# Side-chain replacements in a nanobody against ribosomal protein uS9

The target is bacterial small ribosomal subunit protein uS9.

Target sequence: MEKTNALGRRKEATARVNILHGEGSGKFTINGEDYKKYFPQGIYQLIIEQPFKILGLEGRYDFTANTRGGGVKGQAEAIRLGISRALIAINPEYRSLLKKSGLLTRDPRVVERKKPGKKKARKSFQFSKR

Starting nanobody, numbered sequentially along the chain: QVQLQESGGGLVQAGGSLRLSCAASGTLSNILFEGWYRQAPGKEREFVAAIFSNGDTDYADSVKGRFTISRDNAKNTVYLQMNSLKPEDTAVYYCAVIKIGRDYLDLKAYWGQGTQVTVSS

Co-folded model of the target and the binder:
Amino acid sequence: MEKTNALGRRKEATARVNILHGEGSGKFTINGEDYKKYFPQGIYQLIIEQPFKILGLEGRYDFTANTRGGGVKGQAEAIRLGISRALIAINPEYRSLLKKSGLLTRDPRVVERKKPGKKKARKSFQFSKR
Amino acid sequence: QVQLQESGGGLVQAGGSLRLSCAASGTLSNILFEGWYRQAPGKEREFVAAIFSNGDTDYADSVKGRFTISRDNAKNTVYLQMNSLKPEDTAVYYCAVIKIGRDYLDLKAYWGQGTQVTVSS
Repeated sequence: MEKTNALGRRKEATARVNILHGEGSGKFTINGEDYKKYFPQGIYQLIIEQPFKILGLEGRYDFTANTRGGGVKGQAEAIRLGISRALIAINPEYRSLLKKSGLLTRDPRVVERKKPGKKKARKSFQFSKR
Repeated sequence: QVQLQESGGGLVQAGGSLRLSCAASGTLSNILFEGWYRQAPGKEREFVAAIFSNGDTDYADSVKGRFTISRDNAKNTVYLQMNSLKPEDTAVYYCAVIKIGRDYLDLKAYWGQGTQVTVSS
């Protein structure tokens, strides 16, 4: 496995992610800065770390990302999606766990809002065709 | 907060079987999946198996067909049945619980202390 590139998007944010192979030190760089400087709030740092945590790969890879657009939260989510896609390109075996964990979708858990006046008719979609 | 207690590790001959257990306690709502990871000496931790809250399972290719993950919801316990064990399965096995918050932005991982599995040739 060599270098691996992937794109992620969330709302108006986009990110191009490059994961570096070989033994990394867990060094993450975003728009030329260390990721903790780019995202000083810890929650966004945690978002970026999640694909590695789910796969048990903490400390194994370095990555760089170039991101633009959207707000800080959207950018962190776009980077997470890009990381997830790049890890799958490194090892396709990772796809199933990441997909089932919701890291391969732009909007993993936000279903349509539950509105009191409209909700009663929405359950016609069945999981039986899964 | 989730507390995890593994058991069932030990020494076994190649070709043999073991069943690992992971008893979970604490706040067990909003679990995305429960799983097993392992770390052999001199190697990095790797994913082994997962069981999701909807019952779906997932396995590393190296263990497919030999290991089976299952869950007993009444006991809040996840099992890993390991058959046809090979020396390369020797590792410390860790159970984990991945919980979700209100959305996927808030994933939290809880880990057990690990249980040693040694497979002799």

All structures and outcomes here come from computation, not from measurement.

## Step 1: I100E

Replacing the nanobody's Ile100, in CDR3, with glutamate is predicted to be tolerated. Neither side chain touches the target steadily, so the new charge has no lasting partner. The starting design remains the template, the best design so far, on which each step is made.

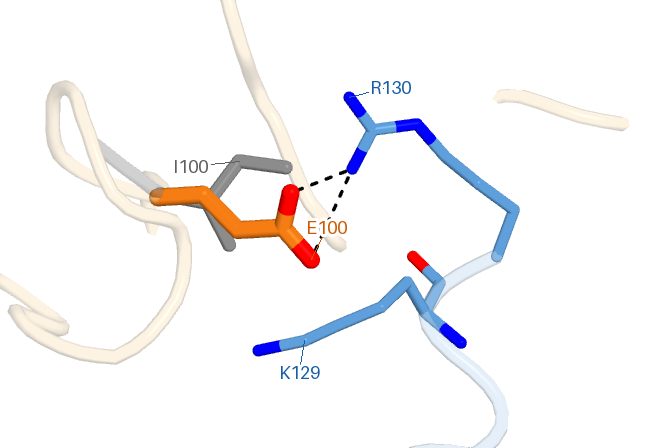
I100E near target Lys129 and Arg130, with the old side chain gray, the new one orange and target residues blue. Dashes in these pictures mark polar contacts in a single prediction; the text counts only contacts that most of the models share.

## Step 2: F33Q and L105R

Computed binding goes down sharply with F33Q in CDR1 and L105R in CDR3. In the template, Phe33 rests on target Ile54 and Leu97, while Leu105 lies against target Ile47 and Glu77. Both hydrophobic side chains become polar, and no reliable pose emerges.

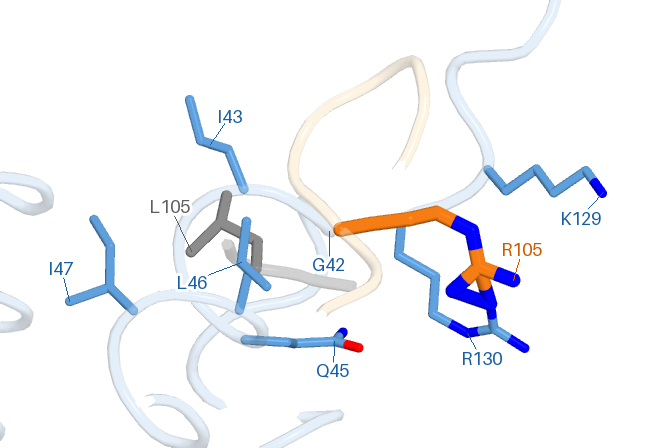
L105R with target Ile43, Leu46 and Ile47.

## Step 3: F33Q

F33Q alone is also predicted to be severely damaging. The binding arrangement again becomes uncertain, so this replacement suffices to account for step 2. An amide is probably a poor substitute for a ring covering nonpolar target Ile54 and Leu97.

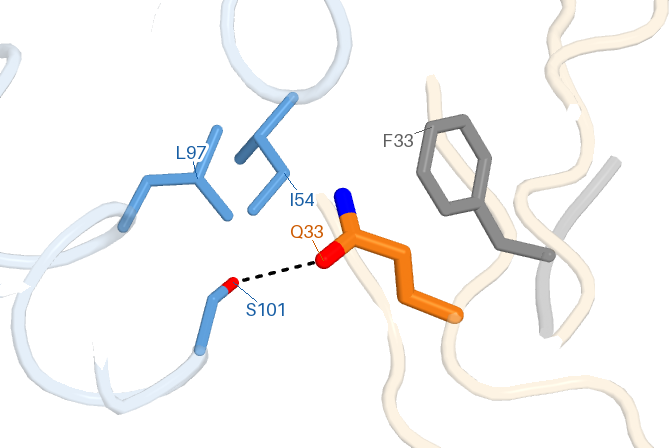
F33Q with target Ile54, Leu97 and Ser101.

## Step 4: L32P

The CDR1 replacement L32P ranks far worse. Leu32 sits against target Ser101, whereas the proline variant has no dependable pose. Proline restricts the backbone and may distort the loop that presents neighbouring Phe33.

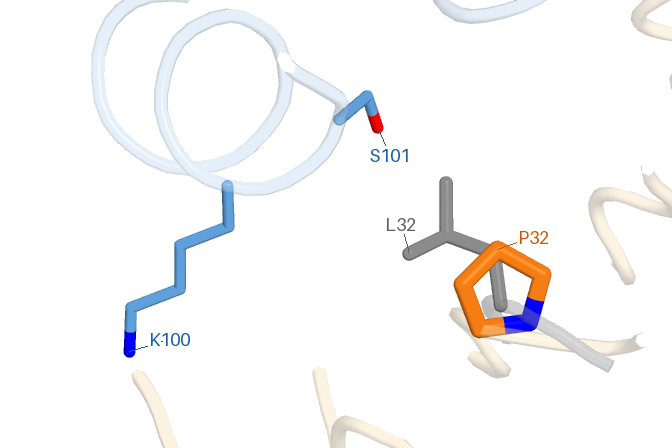
L32P with target Lys100 and Ser101.

## Step 5: F52P

In CDR2, F52P is predicted to impair binding greatly. Phe52 lies across target Leu97 and Lys100, and with proline the complex cannot be modelled confidently. Lost aromatic surface, a strained backbone or both could be responsible.

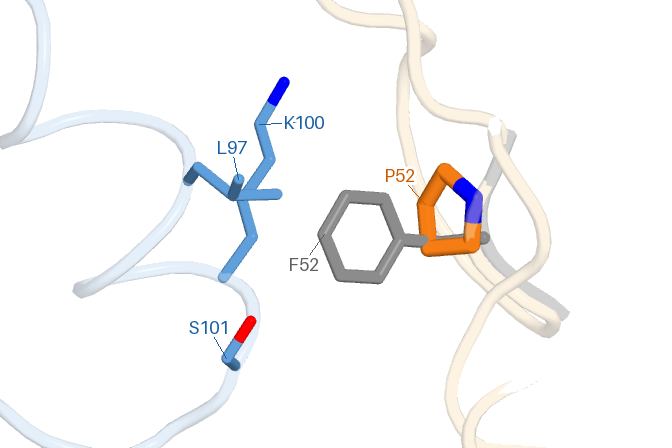
F52P, overlaid on the template's pose, with target Leu97, Lys100 and Ser101.

## Step 6: L32S and F52L

Together, L32S and F52L come out far behind in the prediction. Smaller side chains now occupy the positions that met target Leu97, Lys100 and Ser101, and no convincing pose is found. Reduced packing is a plausible cause, though neither replacement is tested alone.

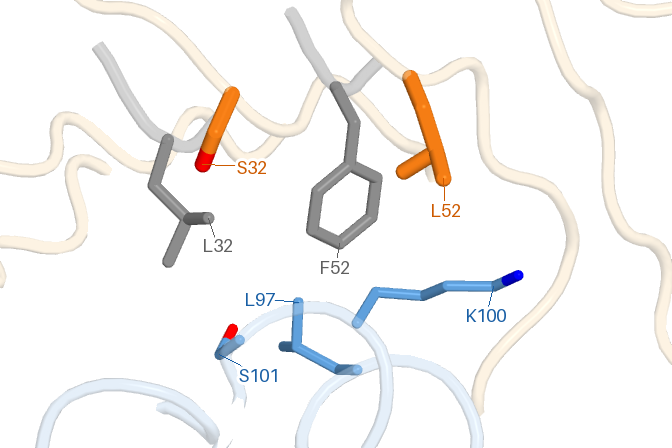
F52L and L32S with target Leu97, Lys100 and Ser101.

## Step 7: Y59K and L107K

Combining Y59K in CDR2 with L107K in CDR3 is predicted to be highly damaging. Tyr59 has no stable target contact, but Leu107 nestles against target Gln50 and Ile54. A charge may be unwelcome there, although the unreliable pose cannot show which lysine matters.

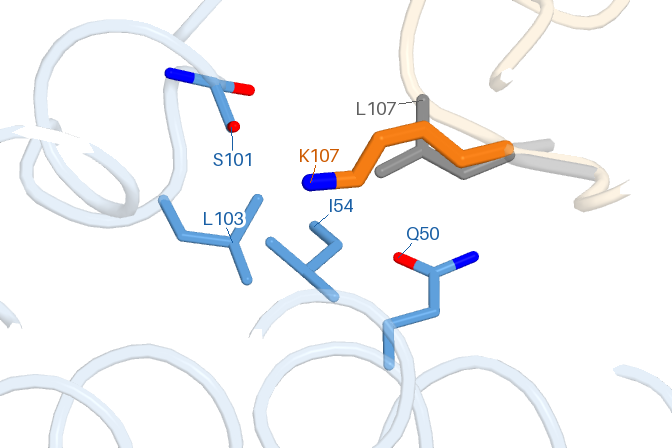
L107K, overlaid on the template's pose, with target Gln50, Ile54 and Leu103.

## Step 8: Y104W and L107Y

The CDR3 pair Y104W and L107Y leaves computed binding about level. Tyr104 only grazes target Gln50, while tryptophan reaches target Val111. Tyr107 keeps leucine's contacts, adds target Leu103, and hydrogen-bonds with target Lys53 and the backbone of target Ser101. The extra contacts bring no net advantage, and the template stands.

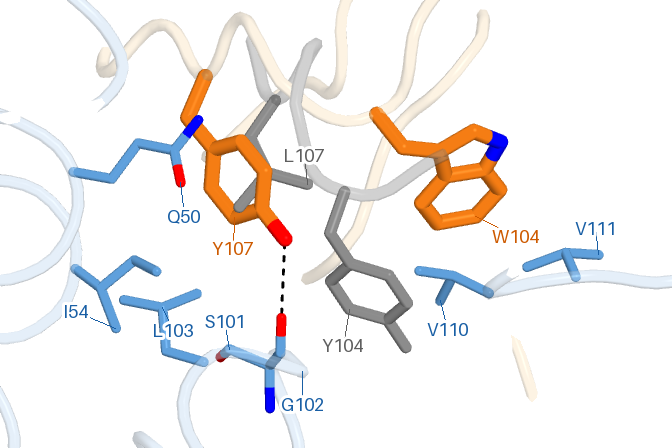
L107Y and Y104W with target Gln50, Ile54, Leu103 and Val111.

## Step 9: L32M

L32M is predicted to improve binding. Methionine touches target Ser101 more lightly than leucine does, so the contacts do not explain the gain. Its flexible, unbranched chain may simply fit the loop more easily. This variant becomes the template.

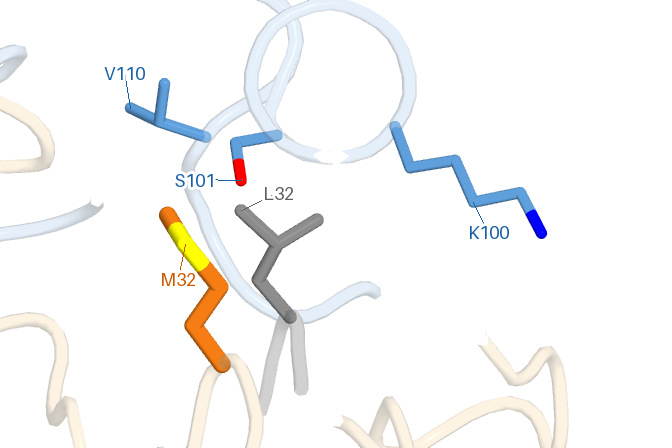
L32M with target Lys100, Ser101 and Val110.

## Step 10: S53Y and L107F

With S53Y in CDR2 and L107F, the design ranks worse. Ser53 has no regular partner, whereas tyrosine reaches target Lys114, Pro116 and Phe127. Phe107 retains target Gln50 and Ile54 but loses the backbone hydrogen bond to target Lys53. The pose shifts and the nanobody's Trp111 leaves target Gly56, suggesting that new contacts come at the expense of existing ones.

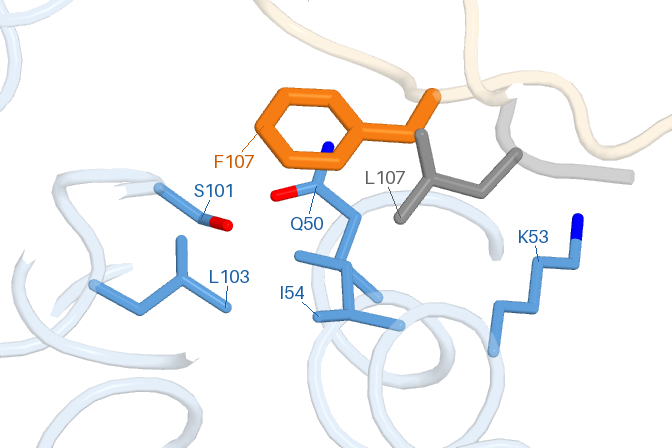
L107F with target Gln50, Lys53 and Ile54.

## Step 11: F52S and Y104R

Computed binding drops steeply with F52S and Y104R. No trustworthy pose remains. Tyr104 only brushes the target in the template, so removing the Phe52 ring from target Leu97 and Lys100 is the likelier cause, but the arginine may contribute.

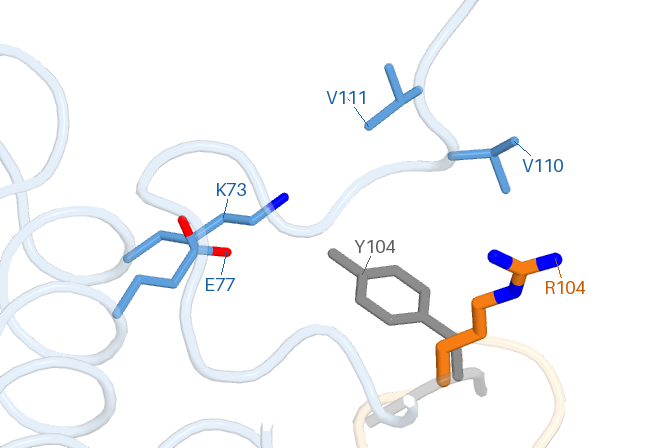
Y104R with target Lys73, Glu77 and Val111.

## Step 12: A50F and I100W

A50F in CDR2, paired with I100W, is predicted to impair binding. Phe50 presses on target Leu97 and Lys100, where alanine only skimmed Leu97, and Trp100 finds target Val111, Lys115 and Pro116. However, the nanobody moves, and its Phe47 and Asp58 lose contacts with target Ser96 and Leu97. The added bulk may crowd an already occupied surface.

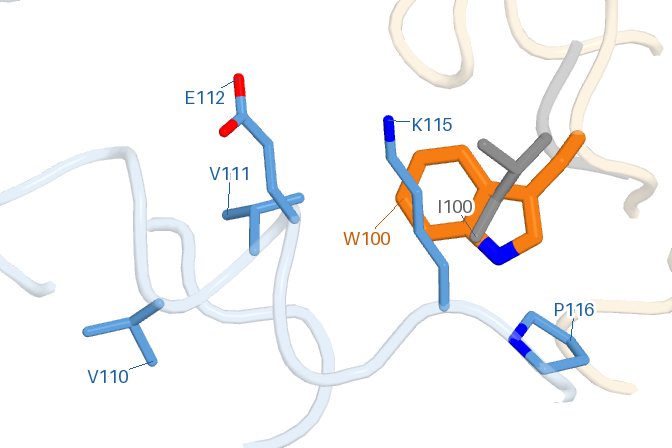
I100W with target Val111, Lys115 and Pro116.

## Step 13: F33L and Y104E

The variant carrying F33L and Y104E comes out behind in the prediction. Leu33 loses target Ile54 and only grazes target Leu97 and Ser101, while Glu104 has no steady partner. A salt bridge from the nanobody's Glu44 to target Arg60 also disappears. Leucine seems too small to replace the ring, though its effect is not isolated.

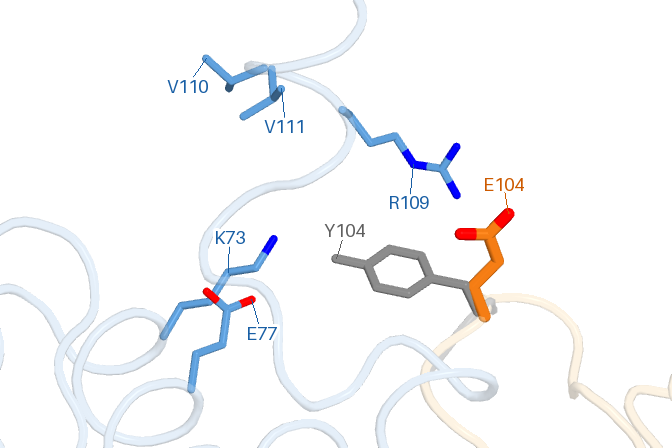
Y104E with target Lys73, Glu77 and Arg109.

## Step 14: N30R and L105Y

N30R in CDR1, together with L105Y, is predicted to be advantageous. Position 30 makes no lasting target contact before or after. Like leucine in the template, Tyr105 lies on target Ile43 and Ile47 and hydrogen-bonds through its backbone to target Gln50. The pose shifts, but these contacts offer no clear explanation. Both replacements enter the template.

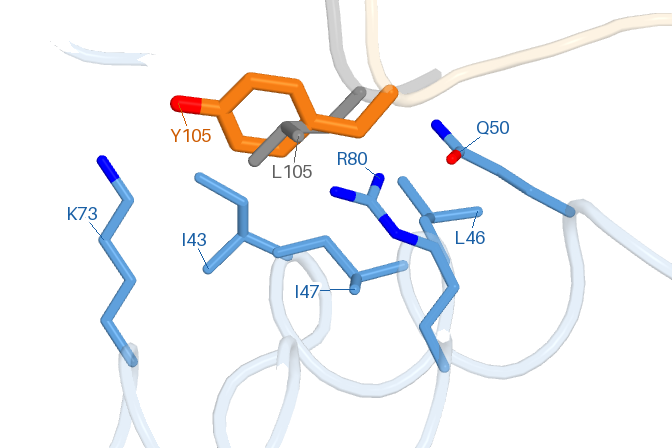
L105Y with target Ile43, Ile47 and Gln50.

## Step 15: D58A and Y105P

Computed binding goes up greatly with D58A in CDR2 and Y105P. Ala58 gives up aspartate's hydrogen bonds to target Ser96 and the Leu97 backbone, yet stays against target Ser96 and Lys100. Pro105 preserves tyrosine's contacts.

As the nanobody repositions, its Tyr37 gains target Leu97, Phe52 gains target Ser101, and the Tyr59 backbone bonds to target Ser96, while hydrogen bonds from its Glu44 and Thr57 are lost. Alanine may ease the burial of position 58, and proline may stiffen CDR3, but their contributions cannot be separated. Both are carried forward.

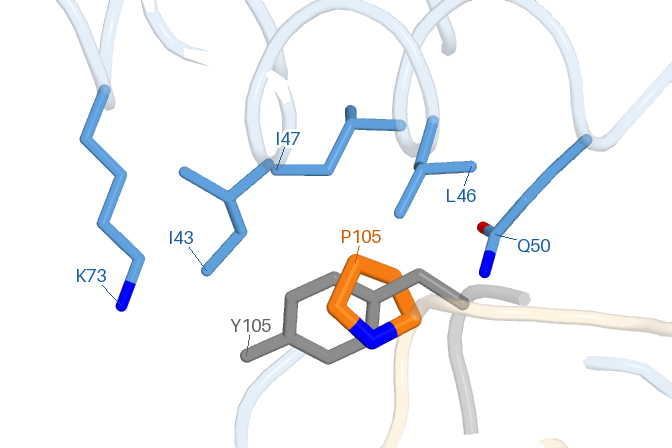
Y105P with target Ile43, Ile47 and Gln50.

## Step 16: T57Q

The CDR2 replacement T57Q ranks about the same. Threonine and glutamine both make only glancing contact with target Lys100, consistent with a peripheral position. The template keeps threonine.

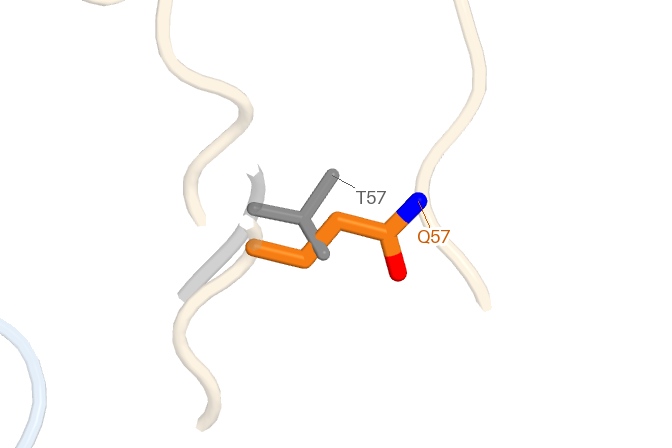
T57Q, with no target residue close enough to be drawn.

## Step 17: Y59D and Y104L

Y59D with Y104L is predicted to be tolerated. Asp59 keeps the hydrogen bond to target Ser96, which uses the nanobody's backbone and so needs no particular side chain. Leu104 loses tyrosine's hydrogen bond to target Gln50, while the nanobody's Pro105 gains target Leu46. The template is unchanged.

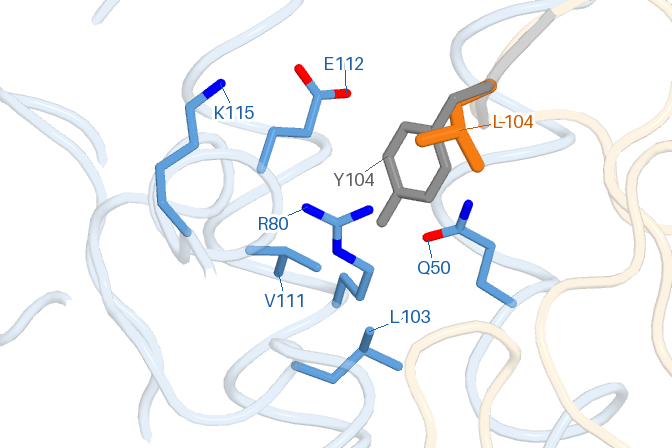
Y104L with target Gln50, Arg80 and Val111.

## Step 18: M32L and L107G

Reverting with M32L while introducing L107G ranks far worse. Leu32 meets target Ser101 only lightly. Gly107 retains the backbone bond to target Lys53 but has no side chain to cover target Gln50 and Ile54. The pose shifts, and the nanobody's Tyr37, Pro105 and Asp106 each lose a contact. Lost packing and a looser CDR3 probably add to the cost of undoing step 9.

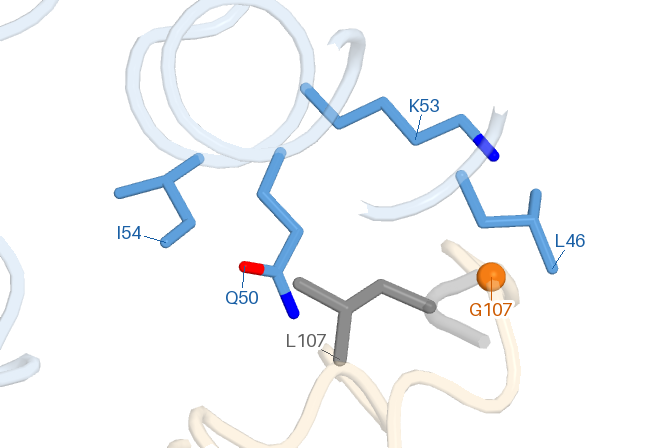
L107G with target Gln50, Lys53 and Ile54.

## The resulting design

The best design comes from step 15 and carries N30R, L32M, D58A and L105P. It ranks far better than the start, and its modelled interface is confident.

Final sequence: QVQLQESGGGLVQAGGSLRLSCAASGTLSRIMFEGWYRQAPGKEREFVAAIFSNGDTAYADSVKGRFTISRDNAKNTVYLQMNSLKPEDTAVYYCAVIKIGRDYPDLKAYWGQGTQVTVSS

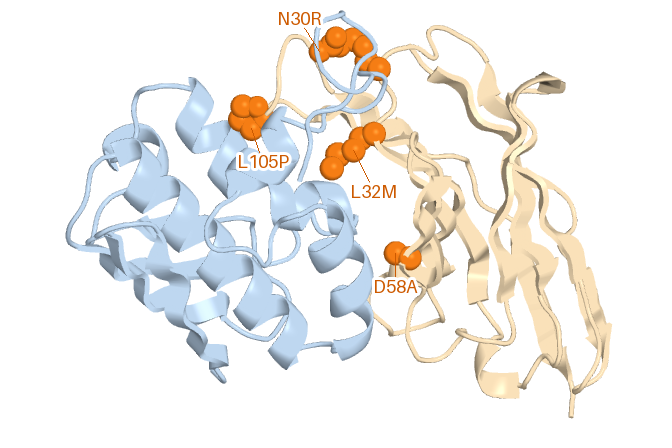
The final complex, with the target pale blue, the nanobody pale orange and side chains that differ from the start as orange spheres.

## What the predictions favor against uS9

The predictions favor hydrophobic coverage of the target's helices around Ile54 and Leu97. On the nanobody, Phe33 spans these two residues, Phe52 covers target Leu97, Lys100 and Ser101, and framework Tyr37 and Phe47 add packing on target Leu97. Every variant lacking Phe33 or Phe52 ranks worse, and methionine is the preferred residue among those tried at position 32.

In CDR3, position 107 appears to need a substantial, uncharged side chain against target Gln50 and Ile54, such as leucine or tyrosine. Proline at 105, on target Ile43 and Ile47, is favored together with a small alanine at 58, on target Ser96 and Lys100. Nanobody positions 57, 59, 100 and 104 accept some variation.

The predictions argue against proline at 32 or 52, a polar residue at 33 and, less directly, lysine or glycine at 107. They also discourage added bulk that gains outlying contacts while displacing the nanobody from these helices.